Our target is the gamma subunit of a bacterial 2-oxoglutarate oxidoreductase.

Here is the target sequence: MLTKCMFSGSGGQGSALMAKLVCLASIKEGLKVVMTQTYGIEQRGGDSTAYVIVSDGPIGSPIVEKDATVAVALSKSIYDLCFEGTAPGGTLFCNTSLVEEPRAPEGFVQVGLPVSDMAMEAGSVRSANMVMLGAVLARTGLLKLETVEQVLTETMGAKKPALLEMNIKALHTGYEAGLKG

And here is the starting nanobody, numbered sequentially along its chain: EVQLLESGGGEVQPGGSLRLSCAASGFTFSSYFMSWYRQAPGKQREWVSTIAFFGFPVYAESVKGRFTISRDNAKNTLYLQMSSLRAEDTAVYYCAKSDIFYFGVDNPEQAVDYWGQGTLVTVKP

Folding the sequences together gives this model.
Amino acid sequence: MLTKCMFSGSGGQGSALMAKLVCLASIKEGLKVVMTQTYGIEQRGGDSTAYVIVSDGPIGSPIVEKDATVAVALSKSIYDLCFEGTAPGGTLFCNTSLVEEPRAPEGFVQVGLPVSDMAMEAGSVRSANMVMLGAVLARTGLLKLETVEQVLTETMGAKKPALLEMNIKALHTGYEAGLKG
Amino acid sequence: EVQLLESGGGEVQPGGSLRLSCAASGFTFSSYFMSWYRQAPGKQREWVSTIAFFGFPVYAESVKGRFTISRDNAKNTLYLQMSSLRAEDTAVYYCAKSDIFYFGVDNPEQAVDYWGQGTLVTVKP
């Protein structure tokens, strides 16, 4: 099993945190991981993309380039990049709160969720990344929800308990939504 | 120009402790993965530990529980606290910088952008 993740969003949408959690949870589950942080492939409008490759076998290339098996587009400004970056047979998750008319997928599955709206109803739009991560876990089975919760707790734990609680709620909300789609 | 300057090596008795430091300059220290590697005489260089720019440490099995990696981003300094030292820990220890993190792969040093000059640790009877 080889999963190439591309997590993209505008500044402040937390694509880097998604990648960190996937990396750390993968290590806890005994998987092989390659993580890079691009300065944003294009440093335009505050967009950023973070990449993680996860496998139970050898990882030959550390680069994700138009071959993402899991792509996440949190904003409109990077949606086309993520669409073009998704491999045949992959899955593109897009935030339909901000991507109003997503393109028809070509050889891959597209999962649209209004994660900004869902996060706002759960407490704060700032947790949209956690709603989306929950949906990714539900649809892909990449990692156990419990492992990601443990890592999230370790990452922001006692220093930010209210934020942790909100992010765990968001993660579960997204997971349940991802199971239903 | 990137520079990585290791210090703190020396001779120590078995079971002893040492703290290695790596002073970094010429790049934004807080943005990169920082690692320790070591090379015993006549052996291949091997990975010891990595700490992510967000502070998460990972260790080789041979040093887990005995070594602690840390970083001080305000001082641009990487540390390795070594305890319960054994003869097989004798090596030149290298500080390393990378923008790619590999875990569980065969040749993790291929991710290294820059190497320090090394500091010698000798564990004697």

Every structure and outcome you will meet is predicted, and none comes from a measurement.

## Candidate 1: F56N+F101H

We begin by making two binder phenylalanines polar. F56, in CDR2, rests on target L24. F101, in CDR3, lies against target C23 and I27 and makes a backbone hydrogen bond with M35.

Predicted affinity decreases sharply. No reliable binding mode emerges; presumably these hydrophobic patches are poor partners for polar side chains, though we cannot divide the blame.

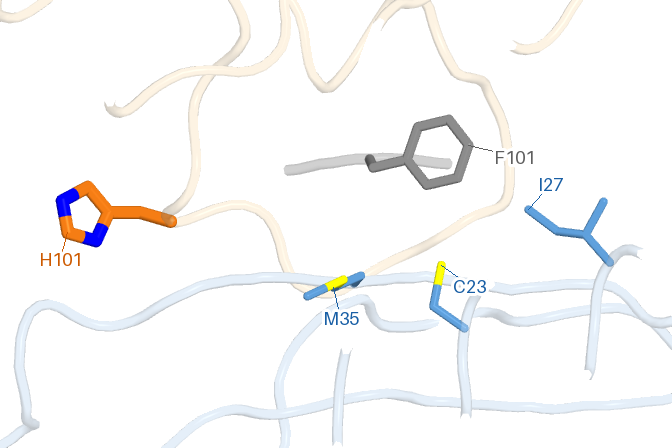
F101H is overlaid on the parent's pose near target C23, I27 and M35, with the old side chain gray, the new one orange and target residues blue. The close-ups each come from a single predicted structure, whose polar contacts are dashed; some don't hold up in repeat predictions, and the text doesn't count them.

## Candidate 2: Y32S+F103I

Binder Y32, in CDR1, has no persistent partner. F103, in CDR3, covers target I27 while its backbone hydrogen-bonds to V33.

This candidate ranks far worse, and its placement is uncertain. Isoleucine may fit less well than a flat ring, but removing Y32 could also matter.

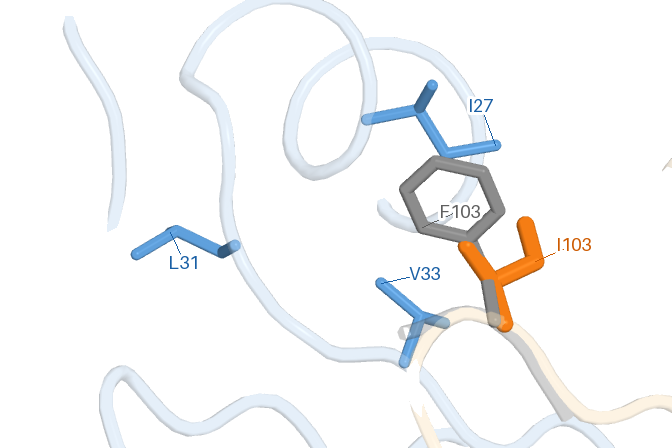
F103I is shown with target I27, L31 and V33.

## Candidate 3: F53W+F103L

Now we enlarge F53, a CDR2 residue touching target Q37, and put leucine in place of the ring on target I27.

The pair is inferior by the score. Without a dependable structure, we can only suggest that tryptophan crowds its site or that leucine covers I27 less well.

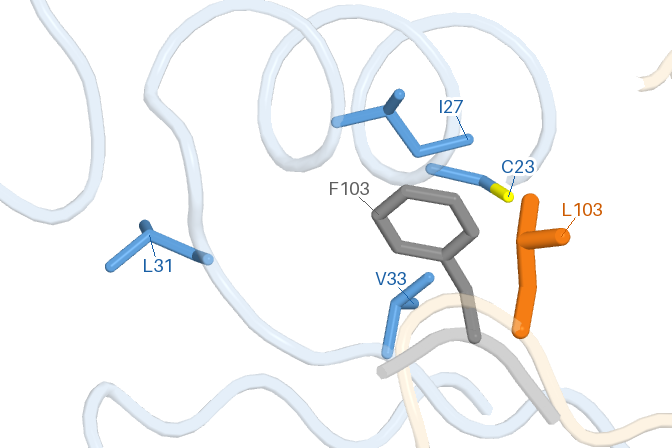
F103L appears beside target C23, I27, L31 and V33.

## Candidate 4: F103K

Here F103 changes alone, so lysine replaces the ring lying over target I27.

We expect a much weaker binder. The complex cannot be placed with confidence, but the loss belongs to this position, probably because a charge is costly to bury against isoleucine.

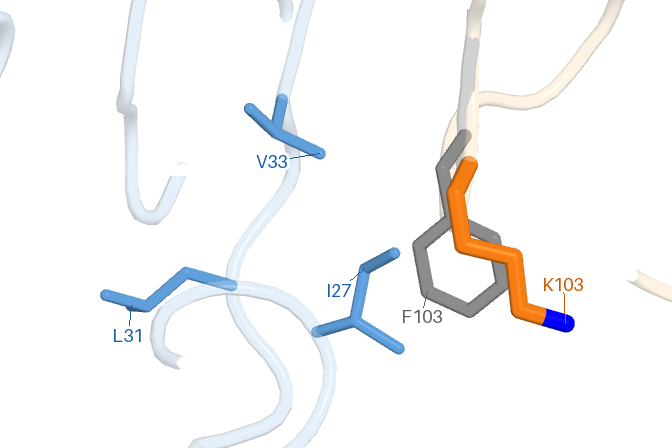
F103K is drawn with target I27, L31 and V33.

## Candidate 5: F101Y+Y102I

Staying in CDR3, we add a hydroxyl to the ring on target C23 and I27. Its neighbor Y102, which contacts target V34 and P62, becomes isoleucine.

The combination is computed to be strongly unfavorable and yields no trustworthy pose. The hydroxyl may lack a partner, or isoleucine may fail to span the surface Y102 covers.

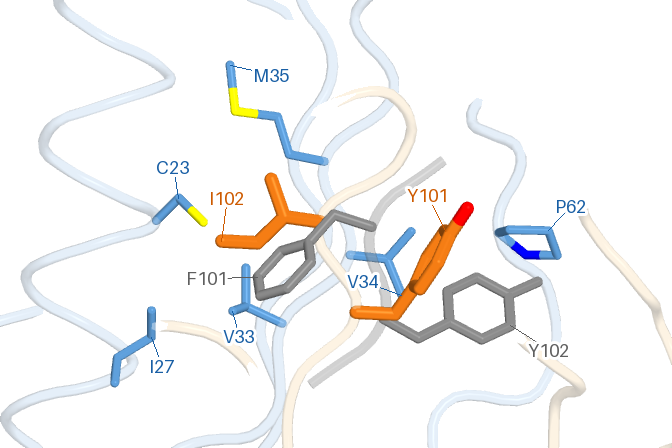
F101Y+Y102I is shown among target C23, I27, V33, V34, M35 and P62.

## Candidate 6: F54E+F101L

Binder F54, in CDR2, leans on target K20 and M35. It becomes glutamate, while F101, on target C23 and I27, becomes leucine.

Predicted affinity decreases, and the geometry is unresolved. Glutamate could in principle pair with K20, but the ring may be using that lysine's hydrocarbon stem. We cannot judge the leucine separately.

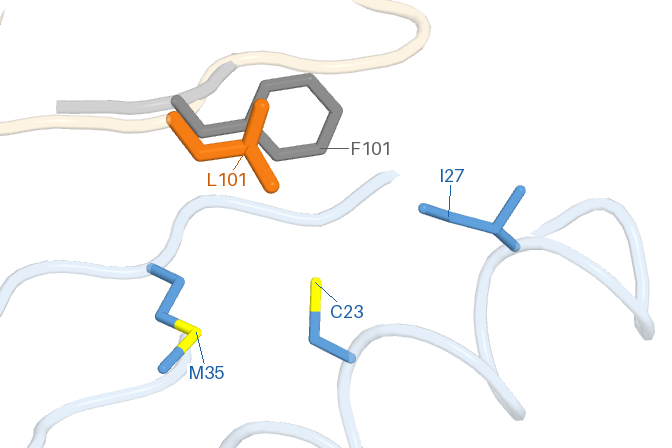
F101L appears with target C23, I27 and M35.

## Candidate 7: A52L+D99P

Our parent sequence is still the starting nanobody. Its A52, in CDR2, makes no lasting contact, and D99, in CDR3, only grazes target M35, T36 and Q37.

This candidate is far superior by the score and becomes the parent sequence. P99 forms a backbone hydrogen bond with target Q37, and L52 brushes target C23 and L24. Binder Y32 gains contact with Q37, and binder F53 and F101 pack against M35. Proline may hold the loop in a binding shape while leucine fills space, though neither is tested alone.

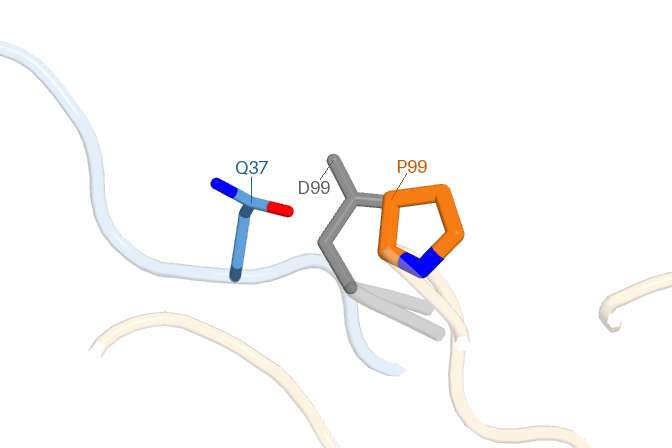
D99P is shown beside target Q37.

## Candidate 8: V58I+F103M

Both substitutions concern target I27, which V58 in CDR2 touches lightly and F103 covers.

The result ranks far worse than the new parent sequence, with no convincing pose. Flexible methionine may be a poor substitute for a rigid ring, or the larger residue at 58 may interfere.

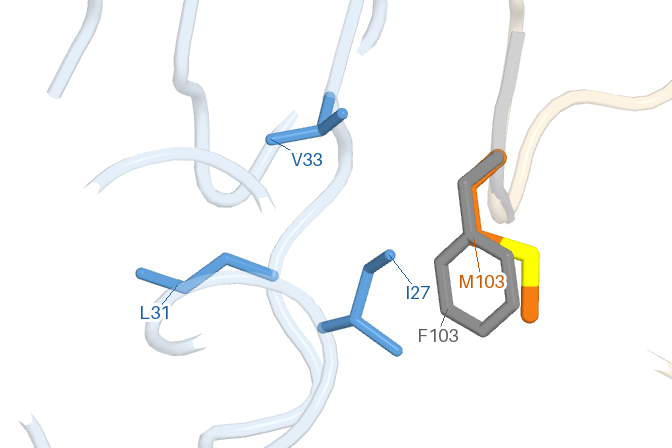
F103M is drawn near target I27, L31 and V33.

## Candidate 9: F56E+F101H

In this parent sequence, F56 contacts target L24 and T155, and F101 contacts target C23, I27 and M35. They become glutamate and histidine.

Predicted affinity decreases steeply. We have no reliable contacts to inspect, but as in candidate 1, polar groups seem ill suited to this largely nonpolar surface.

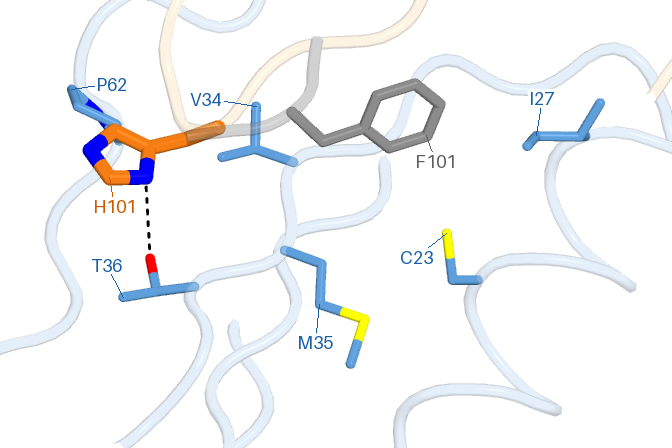
F101H appears among target C23, I27, V34, M35, T36 and P62.

## Candidate 10: V105F

Further along CDR3, V105 has no regular contact with the target. We give it an aromatic ring.

The substitution is computed to be favorable, and we carry it forward. F105 reaches target K32, V34 and I59, although binder Y102 loses its packing against P62. The larger side chain apparently covers surface beyond valine's reach.

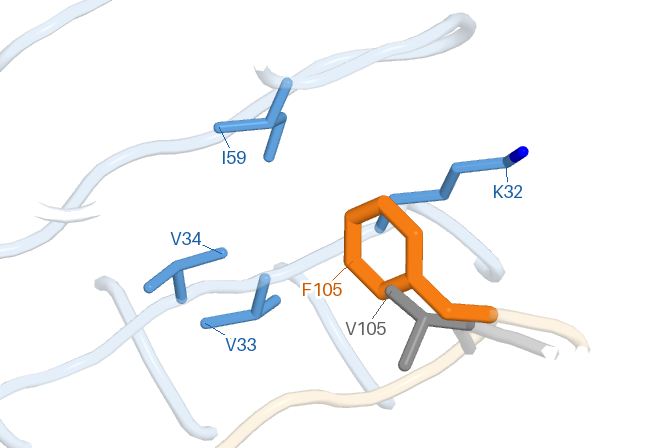
V105F is shown with target K32, V33, V34 and I59.

## Candidate 11: S31K

Over in CDR1, S31 just skims target Q37. Lysine adds length and a positive charge.

Predicted affinity is essentially unchanged, so we keep serine. K31 also only skims Q37, which suggests an exposed position where the charge can stay in water.

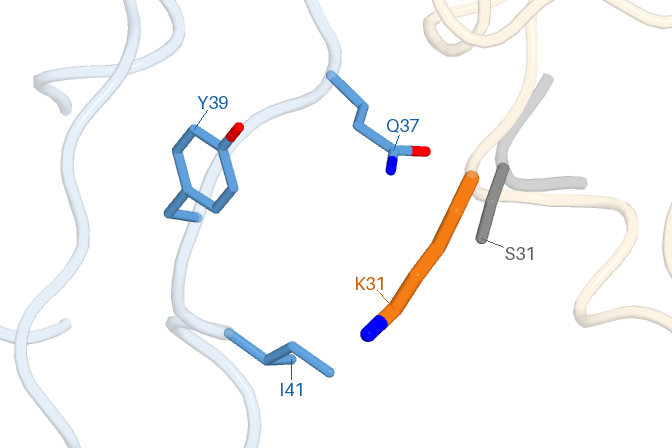
S31K is drawn with target Q37, Y39 and I41.

## Candidate 12: F33Q

Nearby in CDR1, F33 sits against target M35 and T36. Glutamine replaces its ring with an amide.

This is expected to be a far weaker binder, and no clear binding mode remains. The likely cause is lost hydrophobic packing on methionine, a good partner for aromatic rings.

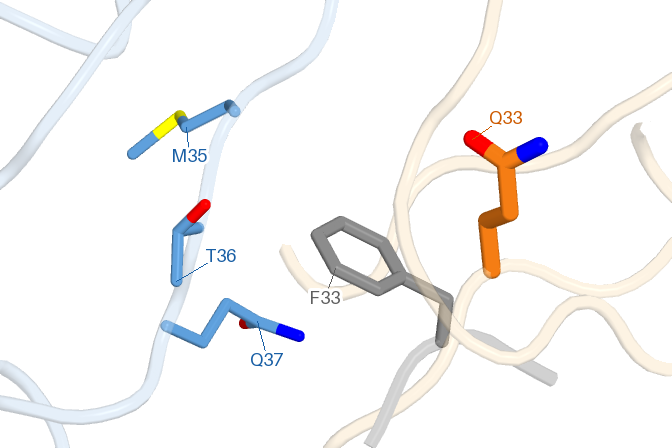
F33Q appears beside target M35, T36 and Q37.

## Candidate 13: F29V+F101L

Binder F29, in CDR1, has no consistent target contact. We shorten it and again try leucine for F101, which lies on target C23, I27 and M35.

Predicted affinity increases greatly, and both substitutions enter the parent sequence. V29 still has no steady partner. L101 keeps the backbone bond to M35 but gives up the ring's packing. Meanwhile, binder L52 settles onto target L24 and binder F53 onto K20 and C23, while binder F54 releases M35 and I100 releases P62.

Perhaps the smaller leucine lets CDR2 approach the target helix. It also appears in candidate 6, so its partner substitution or background probably matters, and V29 may contribute indirectly.

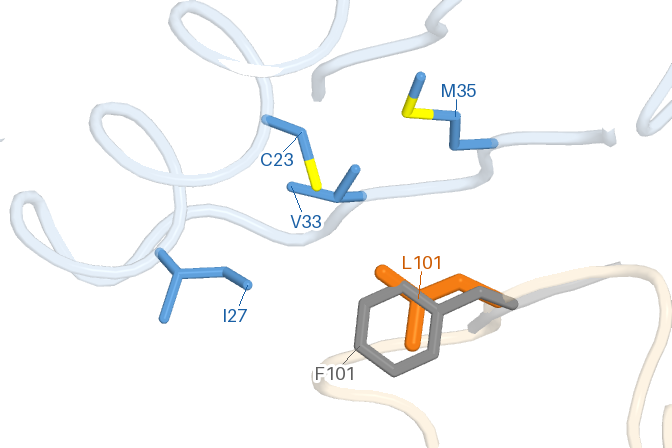
F101L is shown with target C23, I27, V33 and M35.

## Candidate 14: L52K+F53Y

Binder L52 now contacts target L24, and F53 lies among target K20, C23, L24 and M35. We add a charge to one and a hydroxyl to the other.

By the score, the candidate is far inferior. Its pose is uncertain; plausibly this snug site cannot compensate polar groups for losing their water.

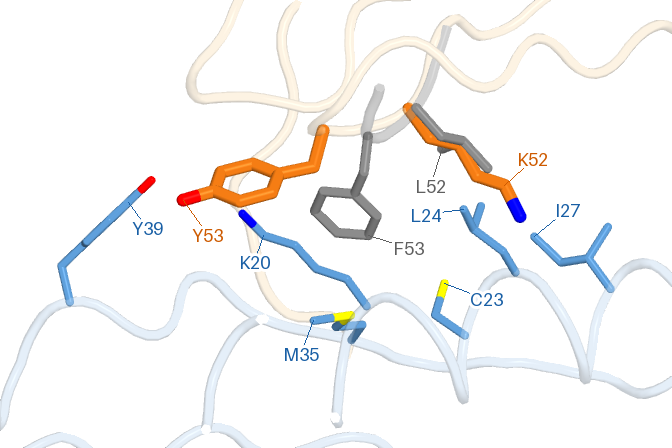
L52K+F53Y is overlaid on the parent's pose near target K20, C23, L24, I27, M35 and Y39.

## Candidate 15: F56M+P99T

Next we replace F56, currently against target L24 and K28, and P99, whose backbone bonds to target Q37.

The pair ranks much worse. M56 lies against target A16, L17 and K20 instead, and T99 loses the bond, merely brushing M35 and T36. Binder L52 also leaves L24, and F53 leaves K20 and C23. Greater flexibility at either substituted position may let the interface slip.

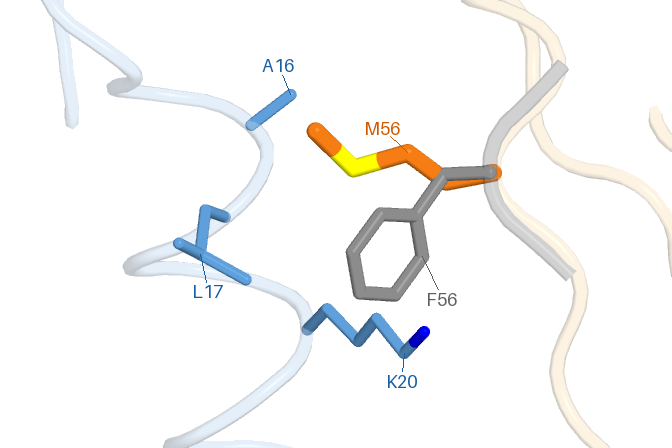
F56M is shown near target A16, L17 and K20, with the parent overlaid on the new pose.

## Candidate 16: F53G+L101F

Here we remove the side chain that contacts target K20, C23, L24 and M35. We also restore the ring at 101, where leucine's backbone bonds to M35.

The exchange is computed to be highly unfavorable. F101 regains target C23 and I27 and keeps the bond, but G53 hardly reaches K20. The binder shifts, with F54 losing target L24 and F56 losing K28. A ring at 101 apparently cannot make up for the one at 53.

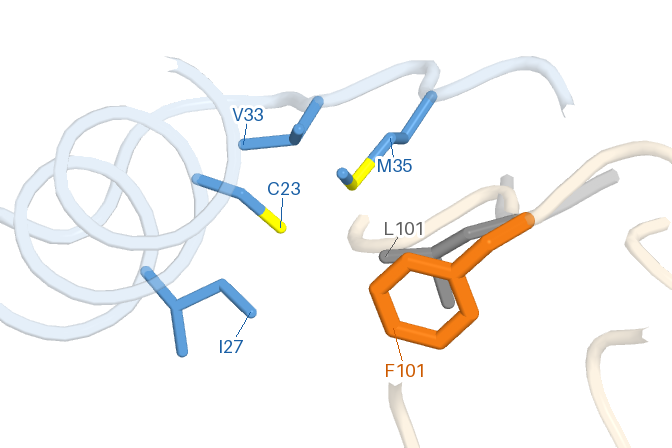
L101F appears with target C23, I27, V33 and M35.

## Candidate 17: Y32S+F53G

The same removal of F53 from the target helix and M35 now comes with serine for Y32, which lightly touches target Q37.

Again, predicted affinity decreases greatly. S32 and G53 only graze Q37. Binder L101 gains packing on M35, but F54 loses target L17 and T155, and F56 loses K28. F53G is common to both candidates, suggesting that this ring helps seat the rest of CDR2.

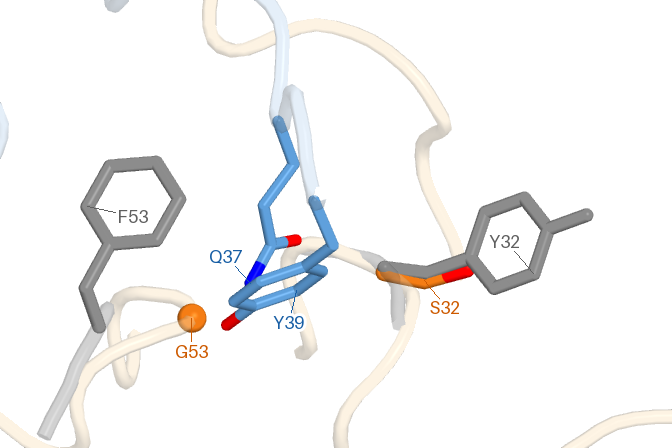
Y32S+F53G is shown near target Q37 and Y39, with the parent overlaid on the new pose.

## Candidate 18: V58L+F103V

We return to target I27, enlarging binder V58, which just reaches it, and shrinking F103, which rests on it.

We expect a weaker binder. Both new side chains contact I27, and the backbone bond to V33 survives. Binder F54, F56 and I100 even gain target M35, T155 and P62, respectively. However, L52 loses target L24, and F53 loses K20 and C23, contacts that seem to be worth more.

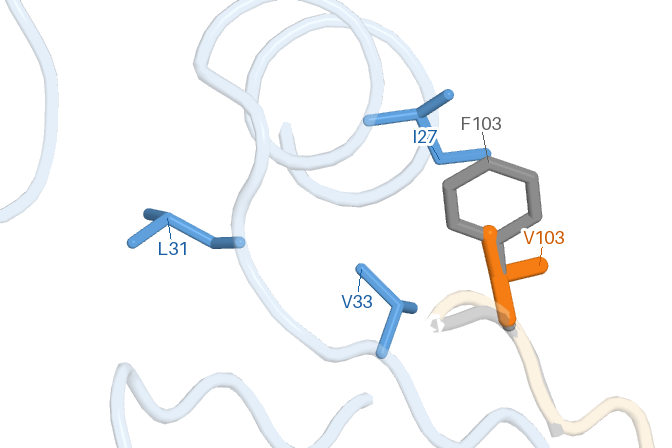
F103V is drawn beside target I27, L31 and V33.

## What this target wants

The best design overall is candidate 13, carrying F29V+A52L+D99P+F101L+V105F. It ranks far better than the start, and its interface is predicted with confidence.

Here is its sequence: EVQLLESGGGEVQPGGSLRLSCAASGFTVSSYFMSWYRQAPGKQREWVSTILFFGFPVYAESVKGRFTISRDNAKNTLYLQMSSLRAEDTAVYYCAKSPILYFGFDNPEQAVDYWGQGTLVTVKP

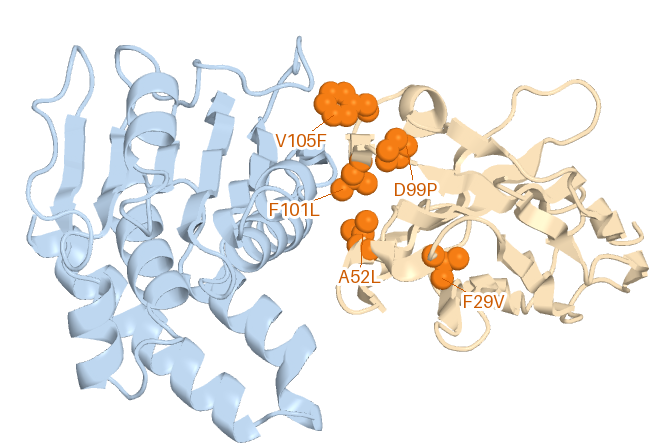
The final complex has the target in pale blue and the binder in pale orange, with side chains that differ from the start as orange spheres.

So what should you take away? First, the predictions favor a hydrophobic CDR2 against the target helix running through L17, K20, C23, L24 and K28. That means leucine at binder position 52 and phenylalanines at 53, 54 and 56, supported by CDR1's F33 on target M35.

Second, they favor a CDR3 whose backbone pairs with the target strand and adjoining loop, joining binder 99, 101 and 103 to target Q37, M35 and V33. The preferred combination has proline at 99, leucine at 101 and phenylalanine at 103 over target I27. Binder Y102 covers target V34, and F105 extends the interface to K32 and I59.

Finally, they favor avoiding polar or charged replacements at 33, 52, 53, 54, 56, 101 and 103, and keeping the rings at 53 and 103, while peripheral position 31 tolerates lysine. Single substitutions support the preferences at 33, 103 and 105; the others we infer from paired changes and modelled contacts.